# A helical minibinder against A7UA95

The target was the protein with UniProt accession A7UA95, or the portion of it shown here. Its site was almost entirely helical, running from an aromatic patch around Phe17, Phe20 and Trp21, across Ile28 and Ile70, to Tyr39, Met46 and Leu56.

Target sequence: ASLSLLSISDLVPDLQFIFFWMSNAIEILYFIQQKSPAYMQTIELMDDKAGSKESLLSATISANEEAMTILEEVIMYTFQQCVYYITKTLYVVLPGLLDCNPFGTEPSSEQCRRAAGVCVCAVCVMPEAVRRVVSVFQTTSDLLQQYQVHSEIQSQMFAYLFFFTNVSLFNQLIDKGPARGWFQRSRVLQIQASVKILLDWAKGAGHNHLAQKFFAKFCSTVTILASPPQQLSQMSWKALCAEHPSLKPVQLHRILTQYQLMAELGPLPIWQPSSEDEAYIYRTVDLLESFENH

The starting minibinder, 95 residues long, laid its second and third helices along this surface.

Starting sequence: SLRKRAEELIRKAQELLEKVEELIREAEEKGAPEEVEELLKEAEELAQAAKFLARLALIALERGDPELARLLLEAAKILLDLAEELIKRAERLLE

Modelled complex:
């Protein structure tokens, strides 16, 4: 399918069926879990005149455990299908966050005149690239609410989506950033502003804690890169590690190297890695993150 | 075929639900112990769940997802077999 056919709205009909199966499997699983102790107790209290009580109890226990196992497989299968469709769309739209300019866009005068009487919504002033990303998260939230998916499953889904966003953006910045000019300070400030729009969405949707936890590596990277030289040059390697625990030594070293190039700074003694970290700053196999490591 | 399995499970579930309804009326007429009514209520709920899972499997087949359909039918059969065993036990207790 073309990139224009990968918008989240084109996938909504398929996602609706998958969420429908998921939500019903969850309800039946919950039913079995809540009812099983009661009717097993009923069997245990029965008169065993026919000599078959223990056989019925054993069959009941076995059937309930097997049914719950299969229903858990259905839930996992449908969850993975949802994630597959959603992240397929995210993979296509996320790189646009690194190239867009959120400061230079004026809102449409017609849409903003209508909205100005009520509110100036972030969608009206949002670059297209940011809007596409936010739309994926918002559509996912709407579907989860529409199908009344259990809150724990909703949290797991958004945790994974923030993790996926984190890995995708971090890897592209590190891998392609030098060639694309993404480490230039004006570009970093634009990226920071775009990320803030997504983080504001997460806060408004009640997912701030998941974004803080699972989107941390990219956000830390941008925070460091956006720091004024006067402030960052006063922070030691140890202080930076303490403020940004999500960053591996090789990753922090690479980020500081790019910062030095763009800020026209020479090597700084206070950025010398600790002796424990010195062997790790050369581990290029650890530079990029895996989509498999959650 | 998986469609044929689904339709068979739905038919069987409906038969068991009709039998449960008959046994509930019999239990009320005979003043049967509370344990019999509880077995029959559980069998009814299991048969309804099995029927619903089998209908979901038909939808999965129409959408071209036989793996999902197979899982749903496996769960449906397990629940239906348990419902039938509870019904047989309830029948013995009513005699």

All structures and binding effects described here were predicted by computation, and none is an experimental result.

## The two ends of the site

The first design, I59W+R89E, outperformed the start in silico and became the running best. On helix 2, binder Trp59 lay against target Phe20 and Trp21, where isoleucine had met Phe17 and Trp21. On helix 3, binder Glu89 reversed the charge but kept arginine's contacts with target Met46 and Leu56 and its hydrogen bond to Ser52. Binder Glu42 also gained a hydrogen bond to target Thr42. Neither change could be credited separately.

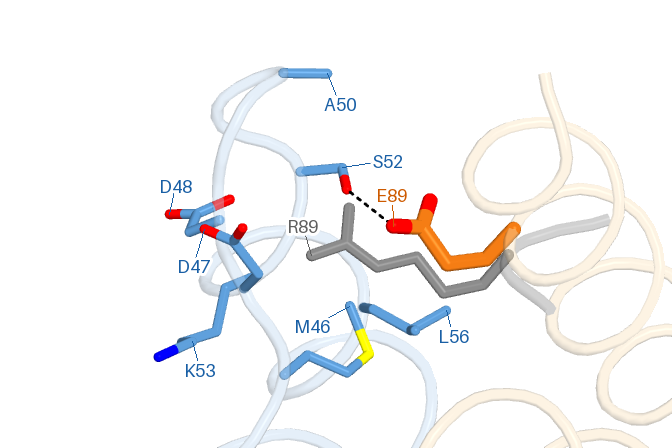
R89E near target Met46, Ser52 and Leu56, with the old side chain gray, the new one orange and target residues blue. Here and below, any dashes link polar atoms that lie close in one sampled model; the text follows the consensus of the predictions, so the two can differ.

With L56F+W59I, the modelled interface deteriorated. Binder Phe56 still touched target Phe20 and Trp21 and reached Asn24, but leucine's backbone hydrogen bond to target Trp21 was gone. Binder Ile59 resumed its original contacts. The rigid ring may have fitted less well than leucine, although the reversion could have contributed.

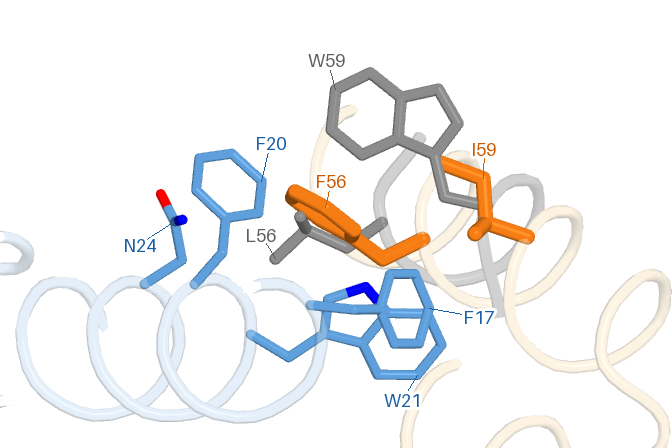
L56F+W59I beside target Phe17, Phe20, Trp21 and Asn24.

F52Y+W59I left the modelled interaction about as strong as before and was not kept. Binder Tyr52 preserved phenylalanine's packing against target Asn24 and Ile28 and added a hydrogen bond to that asparagine, while binder Ile59 touched target Phe17, Phe20 and Trp21. A new hydrogen bond often just replaces one to water, which may be why no gain appeared.

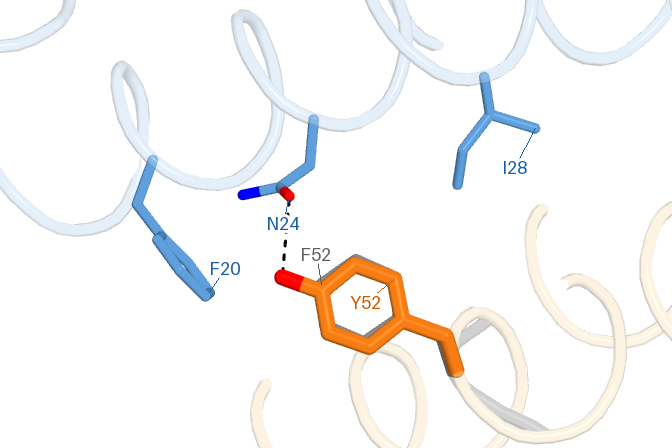
F52Y with target Phe20, Asn24 and Ile28.

At the opposite end, E35L+L93I was computed to be roughly neutral, so the running best stood. Binder Leu35 spread across target Thr42, Leu45 and Met46, where glutamate had reached only Leu45. However, binder positions 93 and 39 both lost hold of target Met46, and binder Glu89 lost its hydrogen bond. Gains and losses plausibly cancelled.

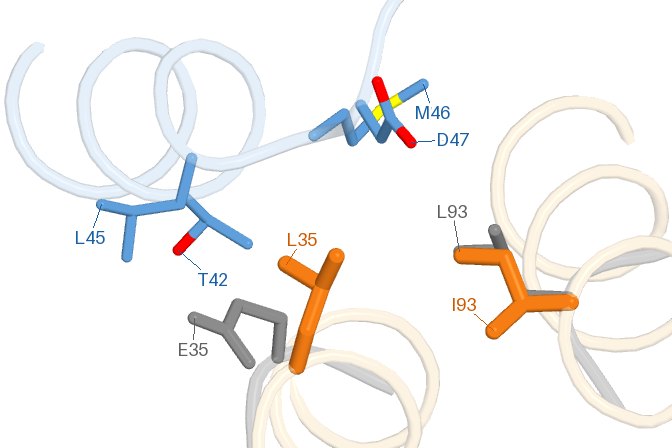
E35L+L93I around target Thr42, Leu45 and Met46.

## Along the third helix

W59I+L68F was predicted to destabilize the complex severely and was discarded. Binder Leu68 had nestled among target Trp21, Val74, Tyr77 and Thr78. The altered binder could not be placed reliably, leaving no new contacts to inspect. Since other designs tolerated Ile59, the likeliest explanation was that this recess could not accommodate a phenyl ring.

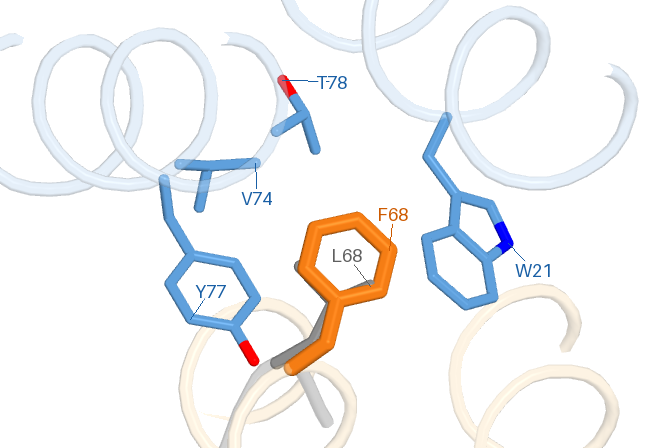
L68F with target Trp21, Val74, Tyr77 and Thr78.

The modelled interface improved slightly with W59I+L82W, which became the running best. Binder Leu82 had touched target Thr60 and Ala63; tryptophan also reached Ile32, Tyr39 and Asn64. The small target side chains there probably left room for an indole. Binder Ile59 returned to target Phe17 and Trp21, so only L82W and R89E now differed from the start.

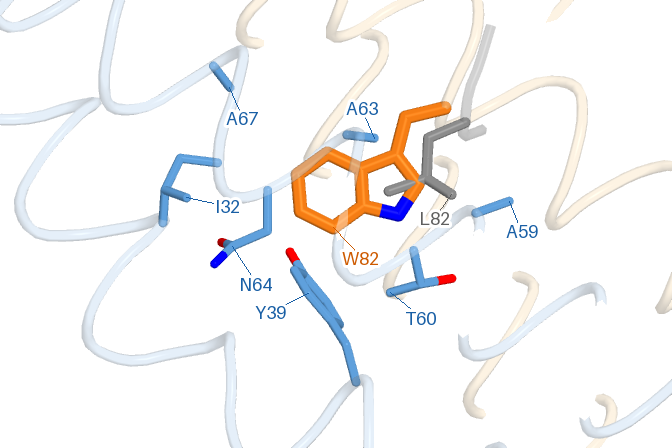
L82W among target Ile32, Tyr39, Thr60, Ala63 and Asn64.

W82L+E85Y probably underperformed in silico and was set aside. Binder Tyr85 rested on target Leu56 and Ala59, where glutamate had only grazed the leucine. Meanwhile, binder Leu82 gave up target Ile32, Tyr39 and Asn64, and binder Glu42 lost its hydrogen bond to target Thr42. Either the missing indole or the bulky tyrosine could have been responsible.

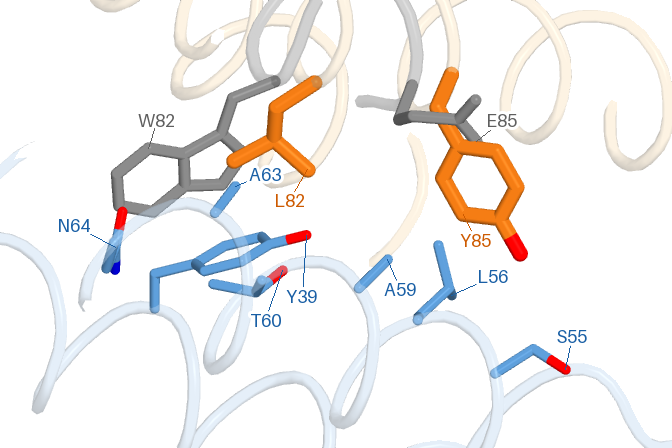
W82L+E85Y near target Tyr39, Leu56, Ala59, Thr60 and Ala63.

## Across both contact helices

F52W+W82L performed about as well as the running best in silico and did not replace it. Binder Trp52 kept phenylalanine's contact with target Asn24, hydrogen-bonded to it and reached Ile28, while binder Leu82 drew back to target Thr60 and Ala63. The changes may have offset each other, or each may have mattered little.

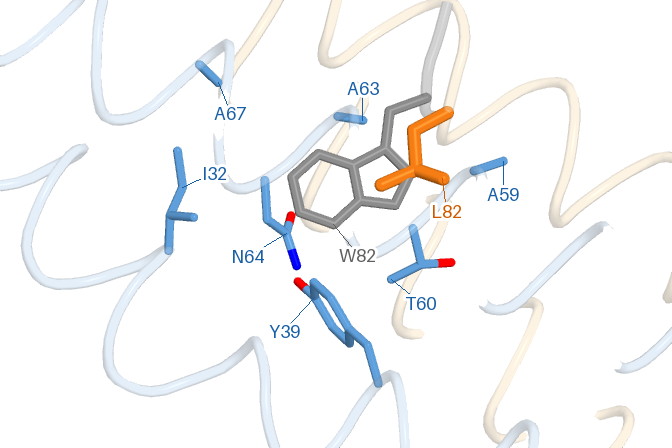
W82L with target Ile32, Tyr39, Thr60, Ala63 and Asn64.

E45Y+W82L was computed to be unfavorable and was dropped. Binder Tyr45 still leaned on target Phe31 but could not replace glutamate's salt bridge to target Lys35. Binder Leu82 again covered less surface than tryptophan. Because the previous design had tolerated W82L, the lost charge pair was a reasonable suspect, though it was not tested alone.

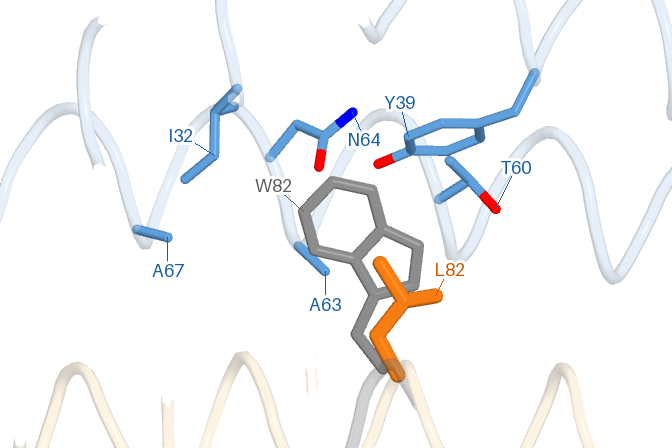
W82L facing target Ile32, Tyr39, Thr60, Ala63 and Ala67.

E42Y+L46M+E74R made no appreciable difference to predicted binding and was not adopted. Binder Tyr42 stayed on target Tyr39, traded glutamate's hydrogen bond to target Thr42 for one to Ser36, and added packing on target Phe31 and Lys35. Binder residue 46 moved from target Tyr39 to Phe31. Binder Arg74 remained against target Ile70 and paired with Glu73, but binder Glu45 lost its salt bridge, perhaps offsetting the gains.

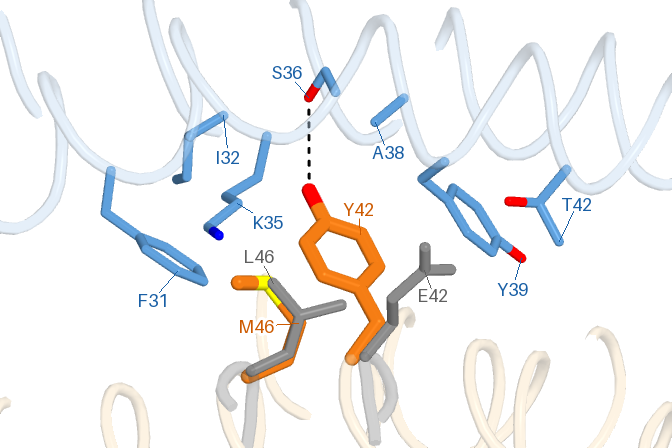
E42Y+L46M beside target Phe31, Lys35, Ser36, Tyr39 and Thr42.

With W82L+E85L, the modelled interaction was essentially unchanged, and the running best stayed. Binder Leu85 settled on target Leu56 more fully than glutamate had, while binder Leu82 kept only target Thr60 and Ala63. Better nonpolar packing at one position may have made up for less at the other.

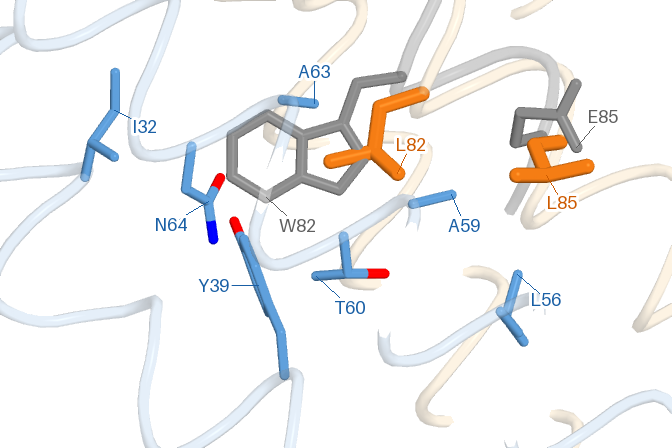
W82L+E85L near target Tyr39, Leu56, Thr60 and Ala63.

I10E+E42Y+E74R+E85L was predicted to stabilize the complex slightly, and all four changes were carried forward. Binder Tyr42 exchanged its hold on target Thr42 for Phe31 and Lys35, while staying against Tyr39. Binder Arg74 again formed a salt bridge with target Glu73, replacing a like charge with a complementary one. Binder Leu85 covered target Leu56 and Ala59, a nonpolar surface that presumably suited it better than glutamate. Binder position 10, on helix 1, made no lasting target contact before or after. The gain could not be assigned to any one change.

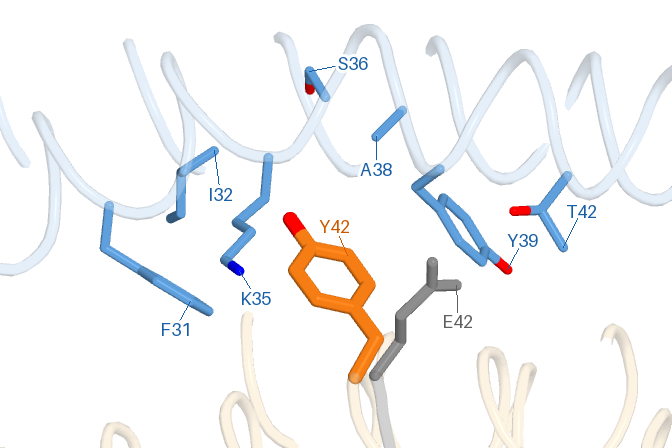
E42Y among target Phe31, Lys35, Tyr39 and Thr42.

W82L on its own was computed to be about neutral, and tryptophan was retained. Binder Leu82 kept target Thr60 and Ala63 but lost Ile32, Asn64 and Ala67. Binder Tyr42, however, left target Phe31 to touch Thr60 and hydrogen-bond to Asn64. The indole was therefore dispensable in this background, possibly because the tyrosine took over some of its space.

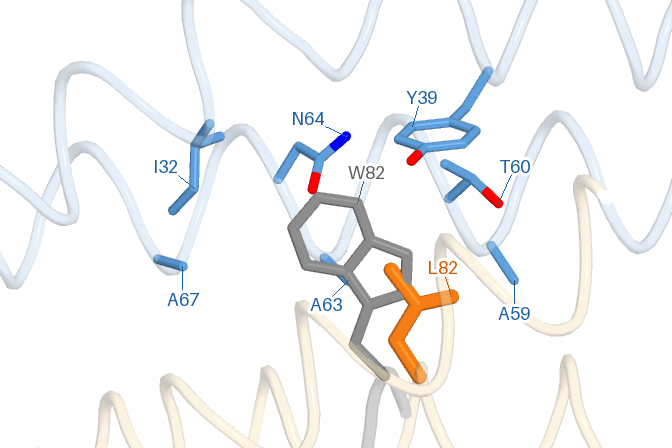
W82L beside target Ile32, Thr60, Ala63, Asn64 and Ala67.

## The rim of the aromatic patch

R63K neither strengthened nor weakened the modelled interaction noticeably, so arginine stayed. At the end of helix 2, binder Lys63 lay against target Phe17 and Trp21 as arginine had, but made no salt bridge to target Asp14. Packing by the long side chain appeared to matter more than that charge pair.

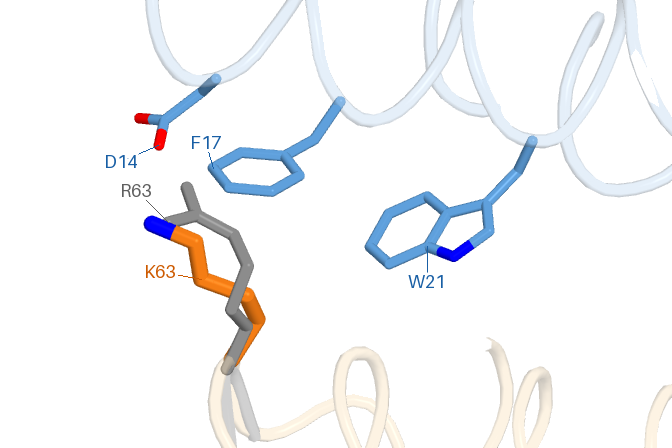
R63K with target Asp14, Phe17 and Trp21.

## The whole interface

The best design overall carried I10E+E42Y+E74R+L82W+E85L+R89E. It outperformed the start in silico by a wide margin, and its interface was predicted with confidence.

Final sequence: SLRKRAEELERKAQELLEKVEELIREAEEKGAPEEVEELLKYAEELAQAAKFLARLALIALERGDPELARLLLRAAKILLDWAELLIKEAERLLE

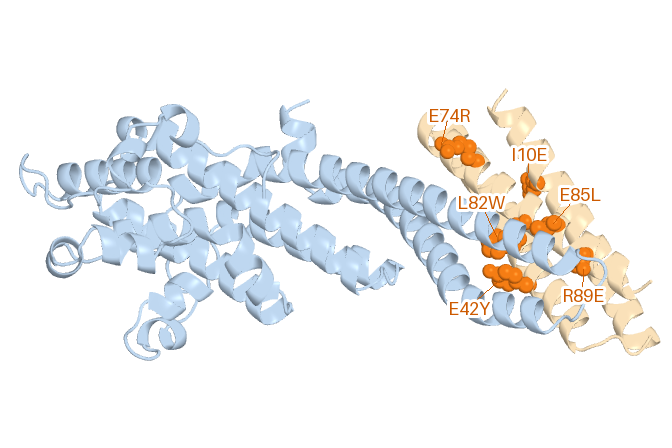
The final complex, with the target pale blue, the binder pale orange and side chains that differ from the start as orange spheres.

The predictions favored a long nonpolar face on two helices. Binder Leu56, Ile59, Ala60 and Arg63 covered the aromatic patch around target Trp21, while binder Leu68, Leu71, Leu72, Ala75 and Ile78 followed the target helix bearing Ile70, Val74 and Tyr77. Several of these were never varied, so their importance was inferred from contacts alone.

Around that core, the favored binder combined tyrosine at 42, tryptophan at 82, leucine at 85, glutamate at 89 and arginine at 74 opposite target Glu73. Leucine also served at 82, lysine at 63, and other aromatics at 52, where extra hydrogen bonds brought no evident gain. The predictions argued against phenylalanine at binder position 68 most strongly, and more tentatively against phenylalanine at 56 and tyrosine at 45 or 85, each tried only alongside another change. Next to target Trp21, they favored keeping the binder's leucines.